Replacements in a nanobody against a DUF4115 domain-containing protein

Target, a DUF4115 domain-containing protein from an Acidobacteriota bacterium: MSDVVAGPAQAAAVPSPDAAELTTIRRVWMRVLVDGERVLEREVPAETRVPLTAGKTIVVRTGDGGAVRFSIGGQDQGFLGREGEVVTRTFTVPTPAAR

Starting nanobody, numbered sequentially along its chain: QVQLQESGGGLVQAGGSLRLSCAASERSSSISAVGWFRQAPGREREFLAQINLLFDETYYAESVKDRTTISRDNAKNTVYLEMNNLNADDTGIYFCAAGISFGGRKERHYKYWGQGTQVTVSS

Predicted complex (target, then binder):
């Protein structure tokens, strides 16, 4: 019996425009606001994935910009800043398609 | 698929306390947060509290933060809401909700919803 059942032929899933993810490469403090609301404020272990969903904005402040990688809508934004740099970044999420 | 069930509602006297439970039908590693909302008659549903299941961090609406506690018992797959010093404005339907990401505390950020439990505060 096959180990894999192929699904219908479809394009690879496209992340929602409001889907985002932070990924850490070192232990790092960060504060994350989603649509103006604080959803995380703590030291985050290395190699941690933090999934986020926002309707408008994501604001990330971190004590080590070179320890945090960010993507939104499937677009990699790279690291938030340089290693050891205290940074705040604001990302605007594209408006979702009409329902 | 996650099913959520609230319990612990009912009639409470003013000045009293409530303790609501939100039980999930399964333990799911995709659930990142659980929140509690309430809806008074004729008003929009309002956020009360959220617990982040990754880090056990809690967040509260400013209006209730001084008298509200959200907590969980991972062994029972249950999240609790406690609220003290109730008044008539606390009357409404209380909902638990679960989200698959840290999407903030708005309704659209929660994928799964319970059916709600009525809390009525009498004088």
């Amino acid at each position: 019996m096959s180990d894999v059942v192929a699904g219908p032929a479809q394009a690879a899933a496209v992340p929602s425009p409001d889907a985002a993810e932070l990924t850490t490469i070192r232990r790092v403090w960060m504060r994350v606001l989603v649509d103006g609301e604080r959803v995380l404020e703590r030291e985050v272990p290395a190699e941690t994935r933090v999934p986020l969903t926002a309707g408008k904005t994501i604001v990330v402040r971190t004590g080590d910009g070179g320890a945090v990688r960010f993507s939104i809508g499937g677009q990699d934004q790279g690291f938030l800043g340089r290693e050891g740099e205290v940074v705040t970044r604001t990302f605007t999420v594209p408006t979702p398609a009409a329902r | 698929q996650v099913q959520l069930q609230e319990s612990g509602g009912g009639l409470v006297q003013a000045g009293g306390s409530l303790r609501l439970s939100c039980a999930a039908s399964e333990r799911s590693s995709s659930i990142s947060a659980v929140g509690w909302f309430r809806q008074a008659p004729g008003r929009e549903r309002e956020f009360l509290a959220q617990i982040n299941l990754l880090f056990d961090e809690t967040y509260y609406a400013e209006s209730v933060k001084d008298r509200t506690t959200i907590s969980r018992d991972n062994a029972k797959n249950t999240v609790y809401l406690e609220m003290n010093n109730l008044n008539a404005d606390d009357t409404g339907i209380y909902f638990c909700a679960a989200g698959i990401s840290f999407g903030g505390r708005k309704e659209r950020h929660y994928k799964y919803w319970g059916q709600g439990t009525q809390v009525t505060v009498s004088s």

The structures and binding outcomes described here came from a prediction model, and none was measured.

Trial 1. With asparagine in place of Gly103, in the binder's CDR3 loop, predicted binding was greatly reduced relative to the starting design, which served as the reference. The glycine had only grazed target Val34, Val39 and Thr53, and the variant could not be placed reliably. The position may have had little room for a side chain.

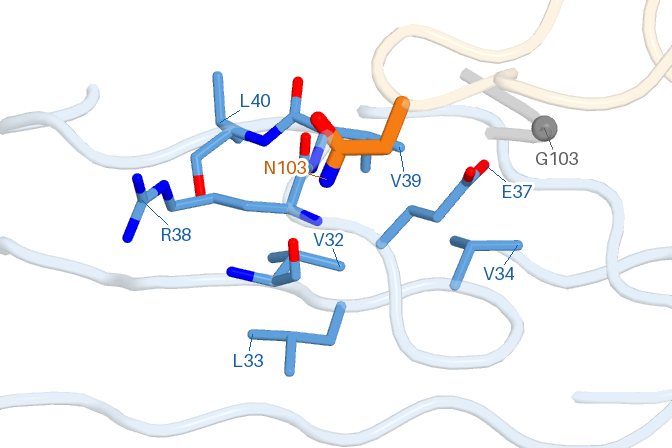
Asparagine (orange) in place of binder Gly103 (gray), with target residues in blue, including Val34, Glu37 and Val39. In every panel, a dashed line is a polar contact in that particular model; the text goes by what most predictions agree on, which may be fewer bonds.

Trial 2. Methionine in place of Gly103 was computed to be strongly unfavorable. A flexible, nonpolar side chain might have suited target Val34 and Val39, yet no dependable complex emerged, suggesting that polarity alone had not been the problem with asparagine.

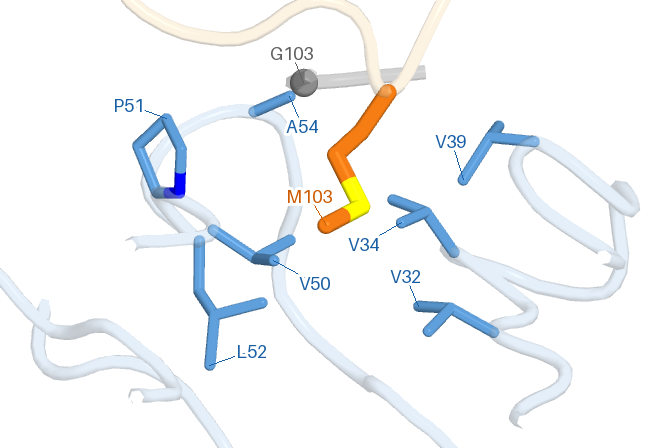
Methionine in place of binder Gly103, with target Val34, Val39 and Leu52.

Trial 3. Tryptophan in place of Phe102 and proline in place of Gly103, both in CDR3, sharply reduced predicted binding. Phe102 had rested against target Val39, Leu40 and Val50 and formed a backbone hydrogen bond with Pro51. The variant's position was uncertain, and the larger ring, the constrained backbone or both could have disturbed this fit.

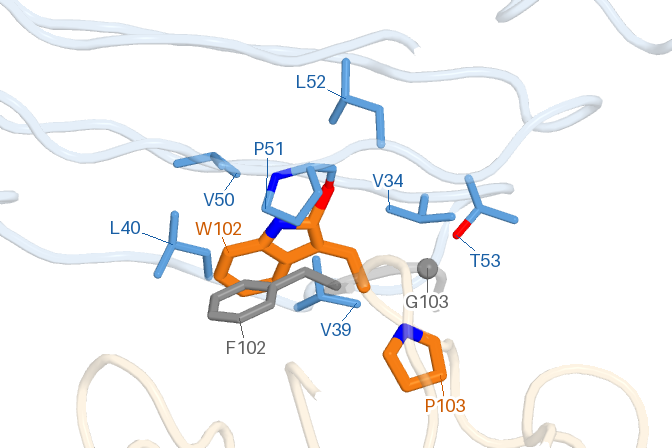
Tryptophan and proline in place of binder Phe102 and Gly103, with target Val39, Leu40, Val50 and Pro51.

Trial 4. Predicted binding was reduced with tyrosine in place of Phe55 in CDR2 and isoleucine in place of Arg105 in CDR3. Phe55 had lain against target Leu40, Arg42, Val44 and Pro45, while Arg105 had hydrogen-bonded to target Glu37 and the backbone of Arg38. Without a trustworthy new structure, the effects of adding a hydroxyl and removing the arginine could not be separated.

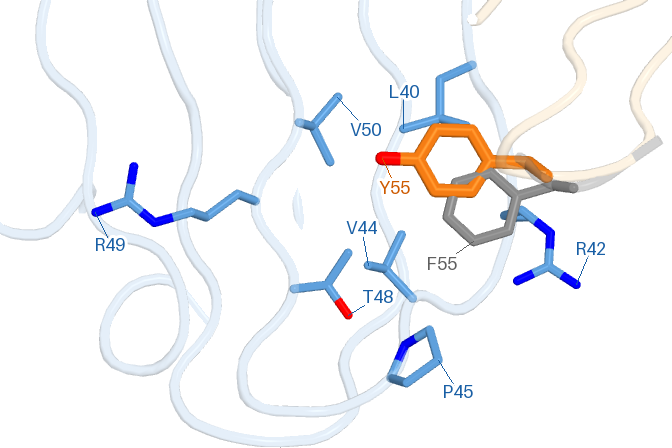
Tyrosine in place of binder Phe55, with target Leu40, Arg42, Val44 and Pro45.

Trial 5. Aspartate in place of both Phe102 and Gly104 in CDR3 was computed to be highly unfavorable. The phenylalanine had covered a nonpolar patch, and the glycine had brushed target Val34, Glu37 and Val39. The new contacts were unresolved, but negative charges plausibly suited neither the patch nor the nearby glutamate.

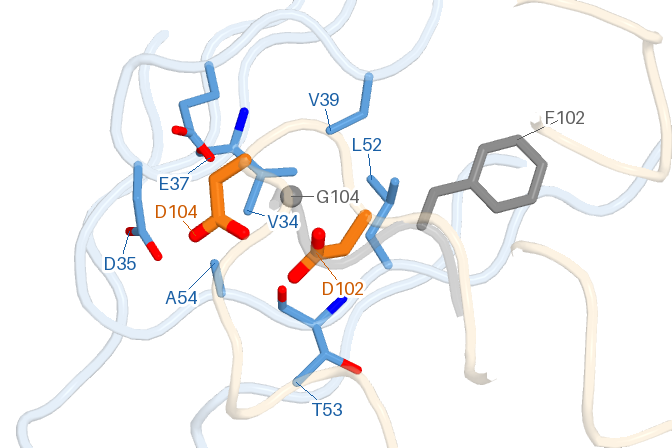
Aspartates in place of binder Phe102 and Gly104, with target Val34, Asp35, Glu37 and Val39.

Trial 6. Isoleucine in place of Gly103 reduced predicted binding. The glycine's light contacts with target Val34, Val39 and Thr53 gave way to an uncertain arrangement. The penalty was smaller than with asparagine or methionine, but again suggested a need for glycine's small size or backbone freedom.

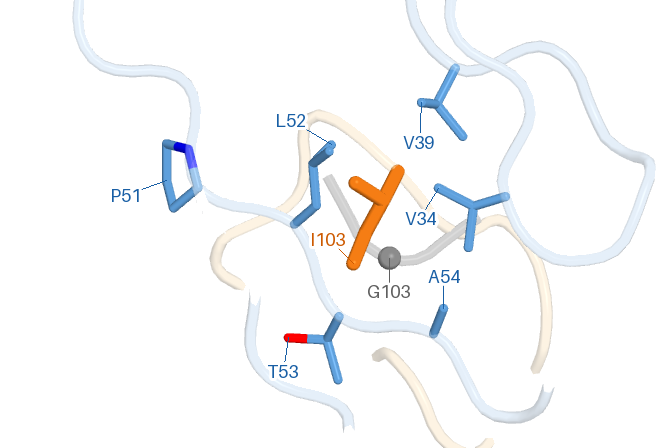
Isoleucine in place of binder Gly103, with target Val34, Val39 and Thr53.

Trial 7. With phenylalanine in place of Arg108 in CDR3, predicted binding was greatly reduced. The arginine had formed a salt bridge with target Asp35. The variant had no well-defined position, leaving open whether the lost charge or the added ring was responsible.

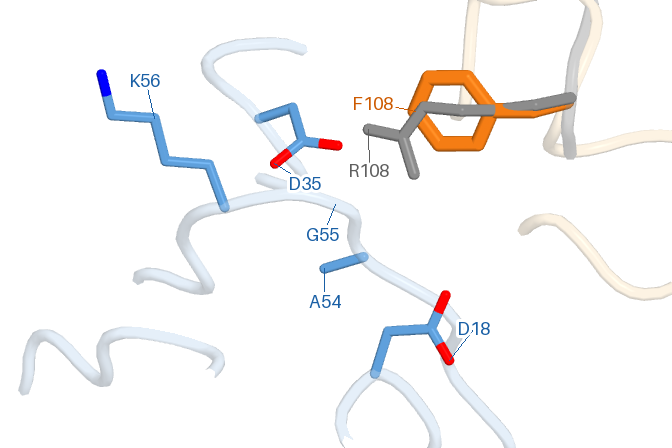
Phenylalanine in place of binder Arg108, with target Asp35, Ala54 and Gly55.

Trial 8. Proline in place of Lys106 in CDR3 was computed to be strongly unfavorable. The lysine had made only marginal contact with target Glu37, which did little to explain why the complex became uncertain. Proline's restricted backbone may have distorted the loop.

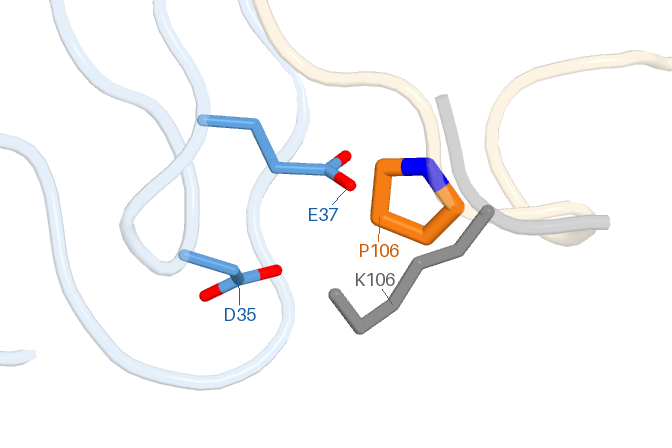
Proline in place of binder Lys106, with target Asp35 and Glu37.

Trial 9. Arginine in place of Ser101 in CDR3 left predicted binding essentially unchanged, and the starting design remained the reference. Serine had touched target Pro51 and Leu52 and hydrogen-bonded to Thr53. Arginine lay against these residues and target Ala19 without that bond. Binder Phe102 traded contact with target Leu40 for Leu52 and gained a backbone hydrogen bond to Thr53, so gains and losses may have balanced.

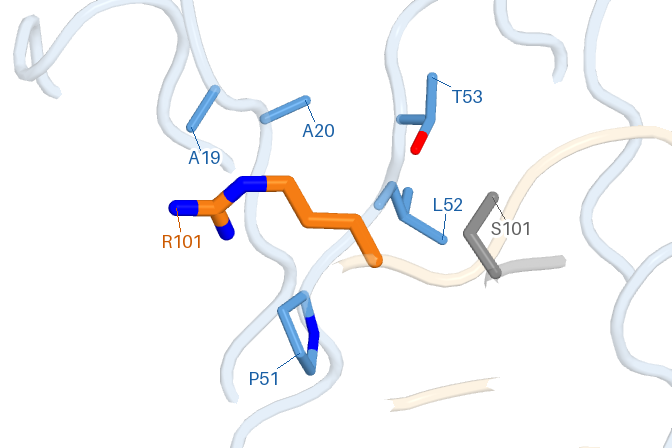
Arginine in place of binder Ser101, with target Ala19, Pro51, Leu52 and Thr53.

Trial 10. Glycine in place of Ser101 improved predicted binding, and this design became the reference. Glycine gave up the packing against target Pro51 and Leu52 and hydrogen-bonded to Thr53 through its backbone, while binder Phe102 gained a backbone bond to the same threonine. Since arginine had also allowed that added bond, the benefit may have come from glycine letting the loop form it with less strain.

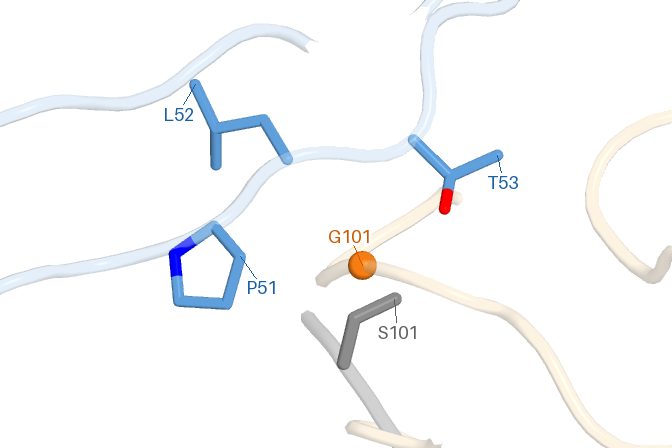
Glycine in place of binder Ser101, with target Pro51, Leu52 and Thr53.

Trial 11. Leucine in place of Tyr59 in CDR2, together with arginine in place of His109 in CDR3, greatly reduced predicted binding. In the new reference, Tyr59 had leaned on target Val39, and His109 had contacted target Val34 and hydrogen-bonded to Asp35. Although arginine can pair with aspartate, no reliable complex was obtained, and either replacement could have been responsible.

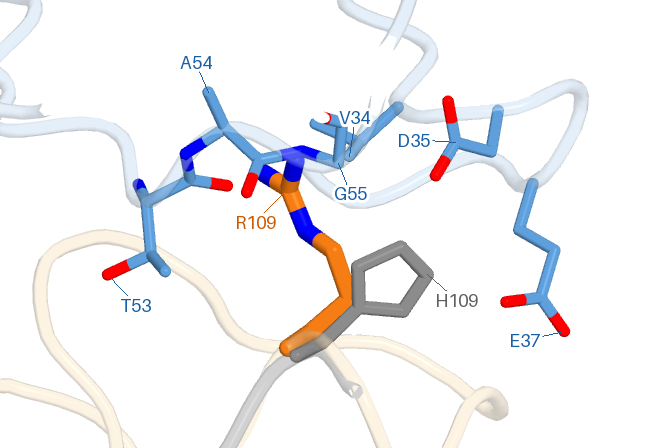
Arginine in place of binder His109, with target Val34, Asp35 and Glu37.

Trial 12. Glycine in place of Ile100 in CDR3 was computed to be highly unfavorable. The isoleucine had scarcely reached target Pro51 and Thr53, and the variant's contacts were undetermined, so the interface offered no clear explanation. The side chain may have supported the loop's own shape.

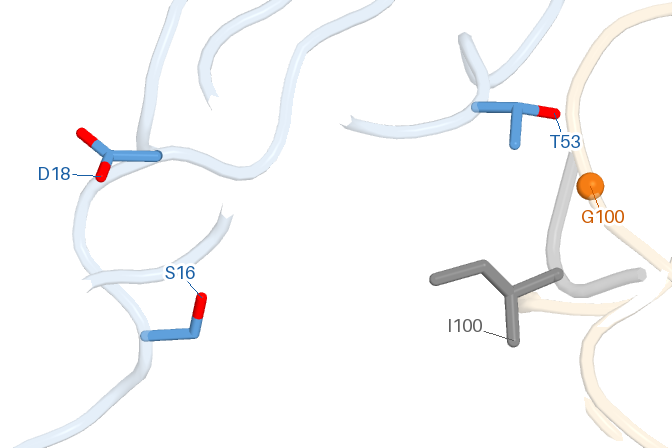
Glycine in place of binder Ile100, with target Ser16, Asp18 and Thr53.

Trial 13. With methionine in place of Asn52 in CDR2 and arginine in place of Gly103, predicted binding was sharply reduced. Both original residues had lightly touched target Val39, and the variant could not be positioned with confidence. The result fitted the earlier trials at position 103, although methionine could also have contributed.

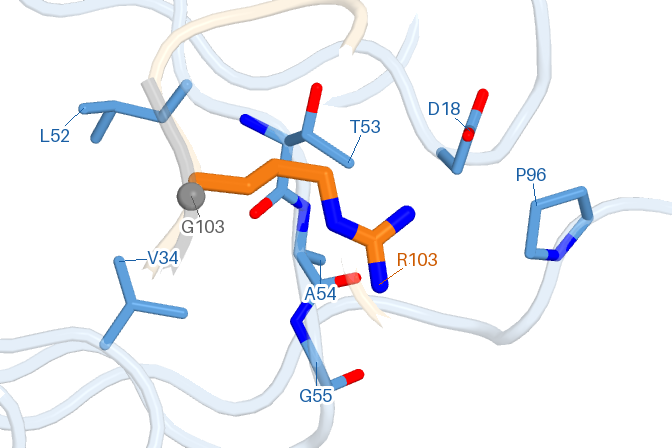
Arginine in place of binder Gly103, with target Val34, Leu52, Thr53 and Ala54.

Trial 14. Valine in place of Phe102 was computed to be favorable and was carried into the reference. Valine kept the contact with target Val39 and the backbone hydrogen bonds to Pro51 and Thr53, but no longer reached Leu40 or Val50. Binder Phe55 also lost contact with target Pro45. These losses did not explain the gain, but valine favors an extended backbone and may have steadied the pairing with the target's strand.

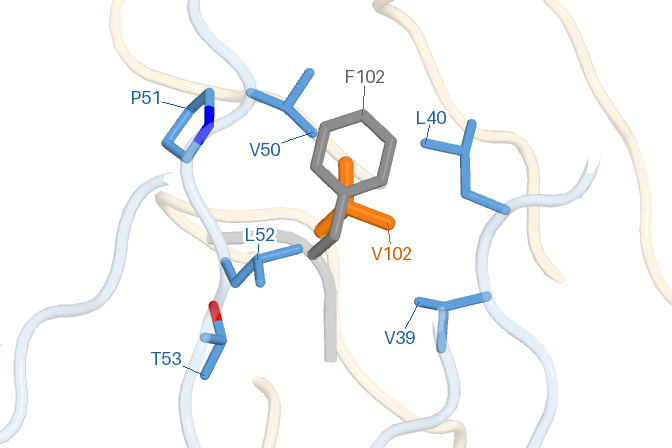
Valine in place of binder Phe102, with target Val39, Leu40, Val50, Pro51 and Thr53.

Trial 15. With leucine in place of Arg108, predicted binding was improved, and the replacement was kept. The salt bridge to target Asp35 disappeared, and leucine only skimmed Asp35, Thr53 and Gly55, so the contacts did not account for the gain. The bridge appeared dispensable here, suggesting that phenylalanine's shape had been the difficulty in trial 7, though the loop had changed since then.

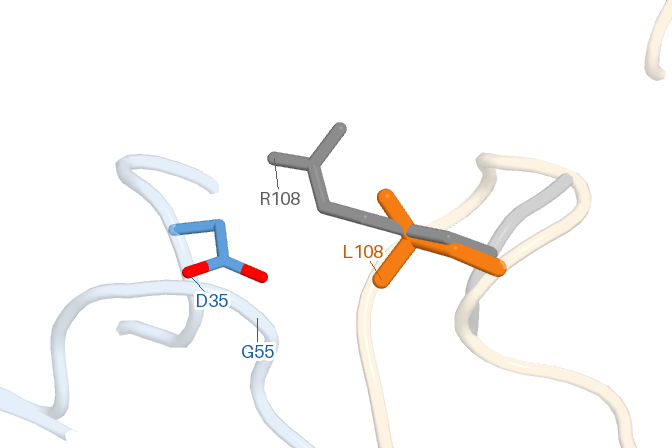
Leucine in place of binder Arg108, with target Asp35 and Gly55.

Trial 16. Serine in place of Gly101, restoring the starting residue, greatly reduced predicted binding. The glycine backbone had hydrogen-bonded to target Thr53, whereas the variant had no dependable placement. Serine had been accommodated in the starting design, so the need for glycine may have grown once the binder carried Val102 and Leu108.

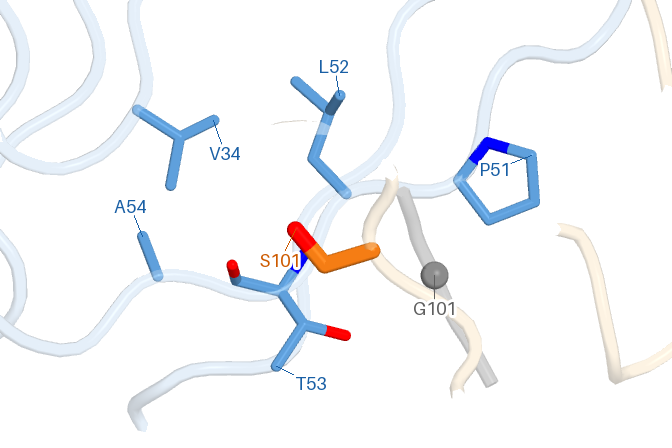
Serine in place of binder Gly101, with target Pro51, Leu52 and Thr53.

Trial 17. Asparagine in place of His109 was computed to be unfavorable. Histidine had packed against target Asp35 and hydrogen-bonded to it, while asparagine rested only on target Thr53. A salt bridge that binder Lys106 had formed with target Glu37 in the reference was also lost. The smaller side chain probably engaged the aspartate less readily.

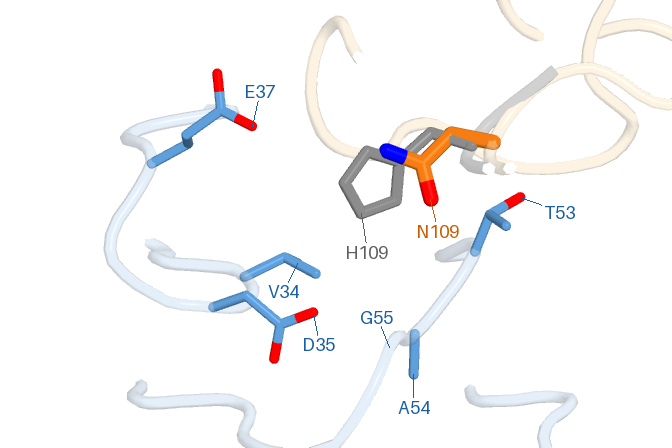
Asparagine in place of binder His109, with target Val34, Asp35 and Thr53.

Trial 18. Aspartate in place of Glu57 in CDR2 and tyrosine in place of His109 improved predicted binding, and both were kept. Aspartate preserved the salt bridge to target Arg42. Tyrosine retained the packing and hydrogen bond with target Asp35 and also lay against Val34 and Thr53. The bridge from binder Lys106 to target Glu37 was lost again, so it appeared nonessential. The ring's broader contact was a plausible source of the gain, but neither replacement was tested alone.

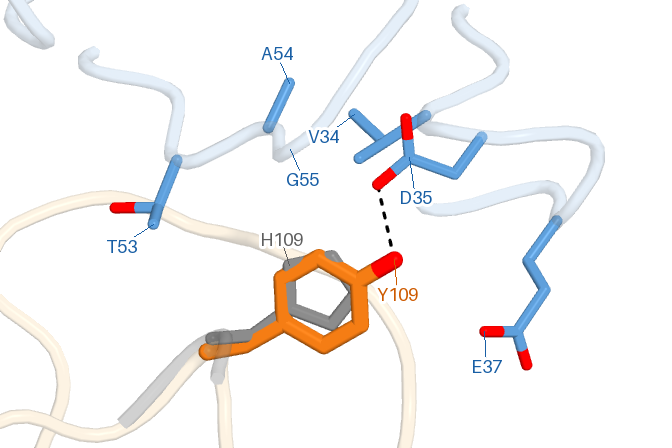
Tyrosine in place of binder His109, with target Val34, Asp35 and Thr53.

The best design overall came from trial 18 and differed from the start by Asp57, Gly101, Val102, Leu108 and Tyr109. Its interface was modelled with confidence, and its predicted binding was greatly improved over that of the starting nanobody.

Final sequence: QVQLQESGGGLVQAGGSLRLSCAASERSSSISAVGWFRQAPGREREFLAQINLLFDDTYYAESVKDRTTISRDNAKNTVYLEMNNLNADDTGIYFCAAGIGVGGRKELYYKYWGQGTQVTVSS

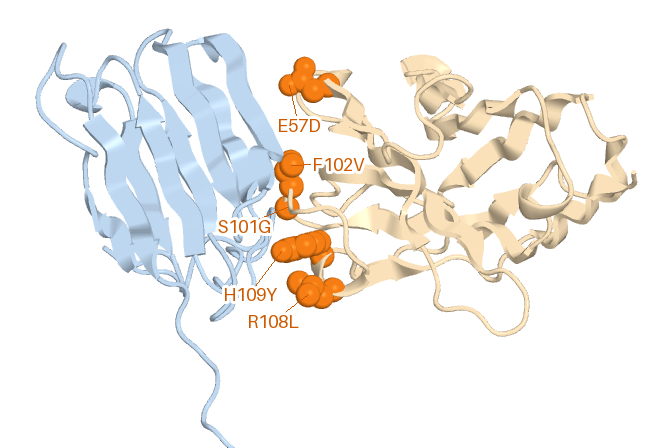
The whole final complex, with the target in pale blue, the binder in pale orange and the side chains that differ from the start as orange spheres.

The predictions favored a binder whose CDR3 backbone paired with target Pro51 and Thr53, using glycine at position 101 and a compact, nonpolar valine at 102 against target Val39. Further along the loop, binder Arg105 engaged target Glu37 and the backbone of Arg38. A ring capable of hydrogen bonding suited binder position 109 beside target Asp35, and leucine was preferred to arginine at 108.

In CDR2, the favored design set nonpolar Leu54 against target Val50 and Pro51, and aromatic Phe55 against target Leu40, Arg42, Val44, Thr48 and Val50. An acidic side chain at binder position 57 paired with target Arg42, and binder Tyr59 packed against target Val39 and hydrogen-bonded to its backbone. None of these positions was varied alone, so their requirements were less certain.

The predictions argued against adding a side chain at binder Gly103 or removing that of Ile100, and against proline at 106, phenylalanine at 108, asparagine at 109, aspartates together at 102 and 104, and a return to serine at 101 in the revised loop.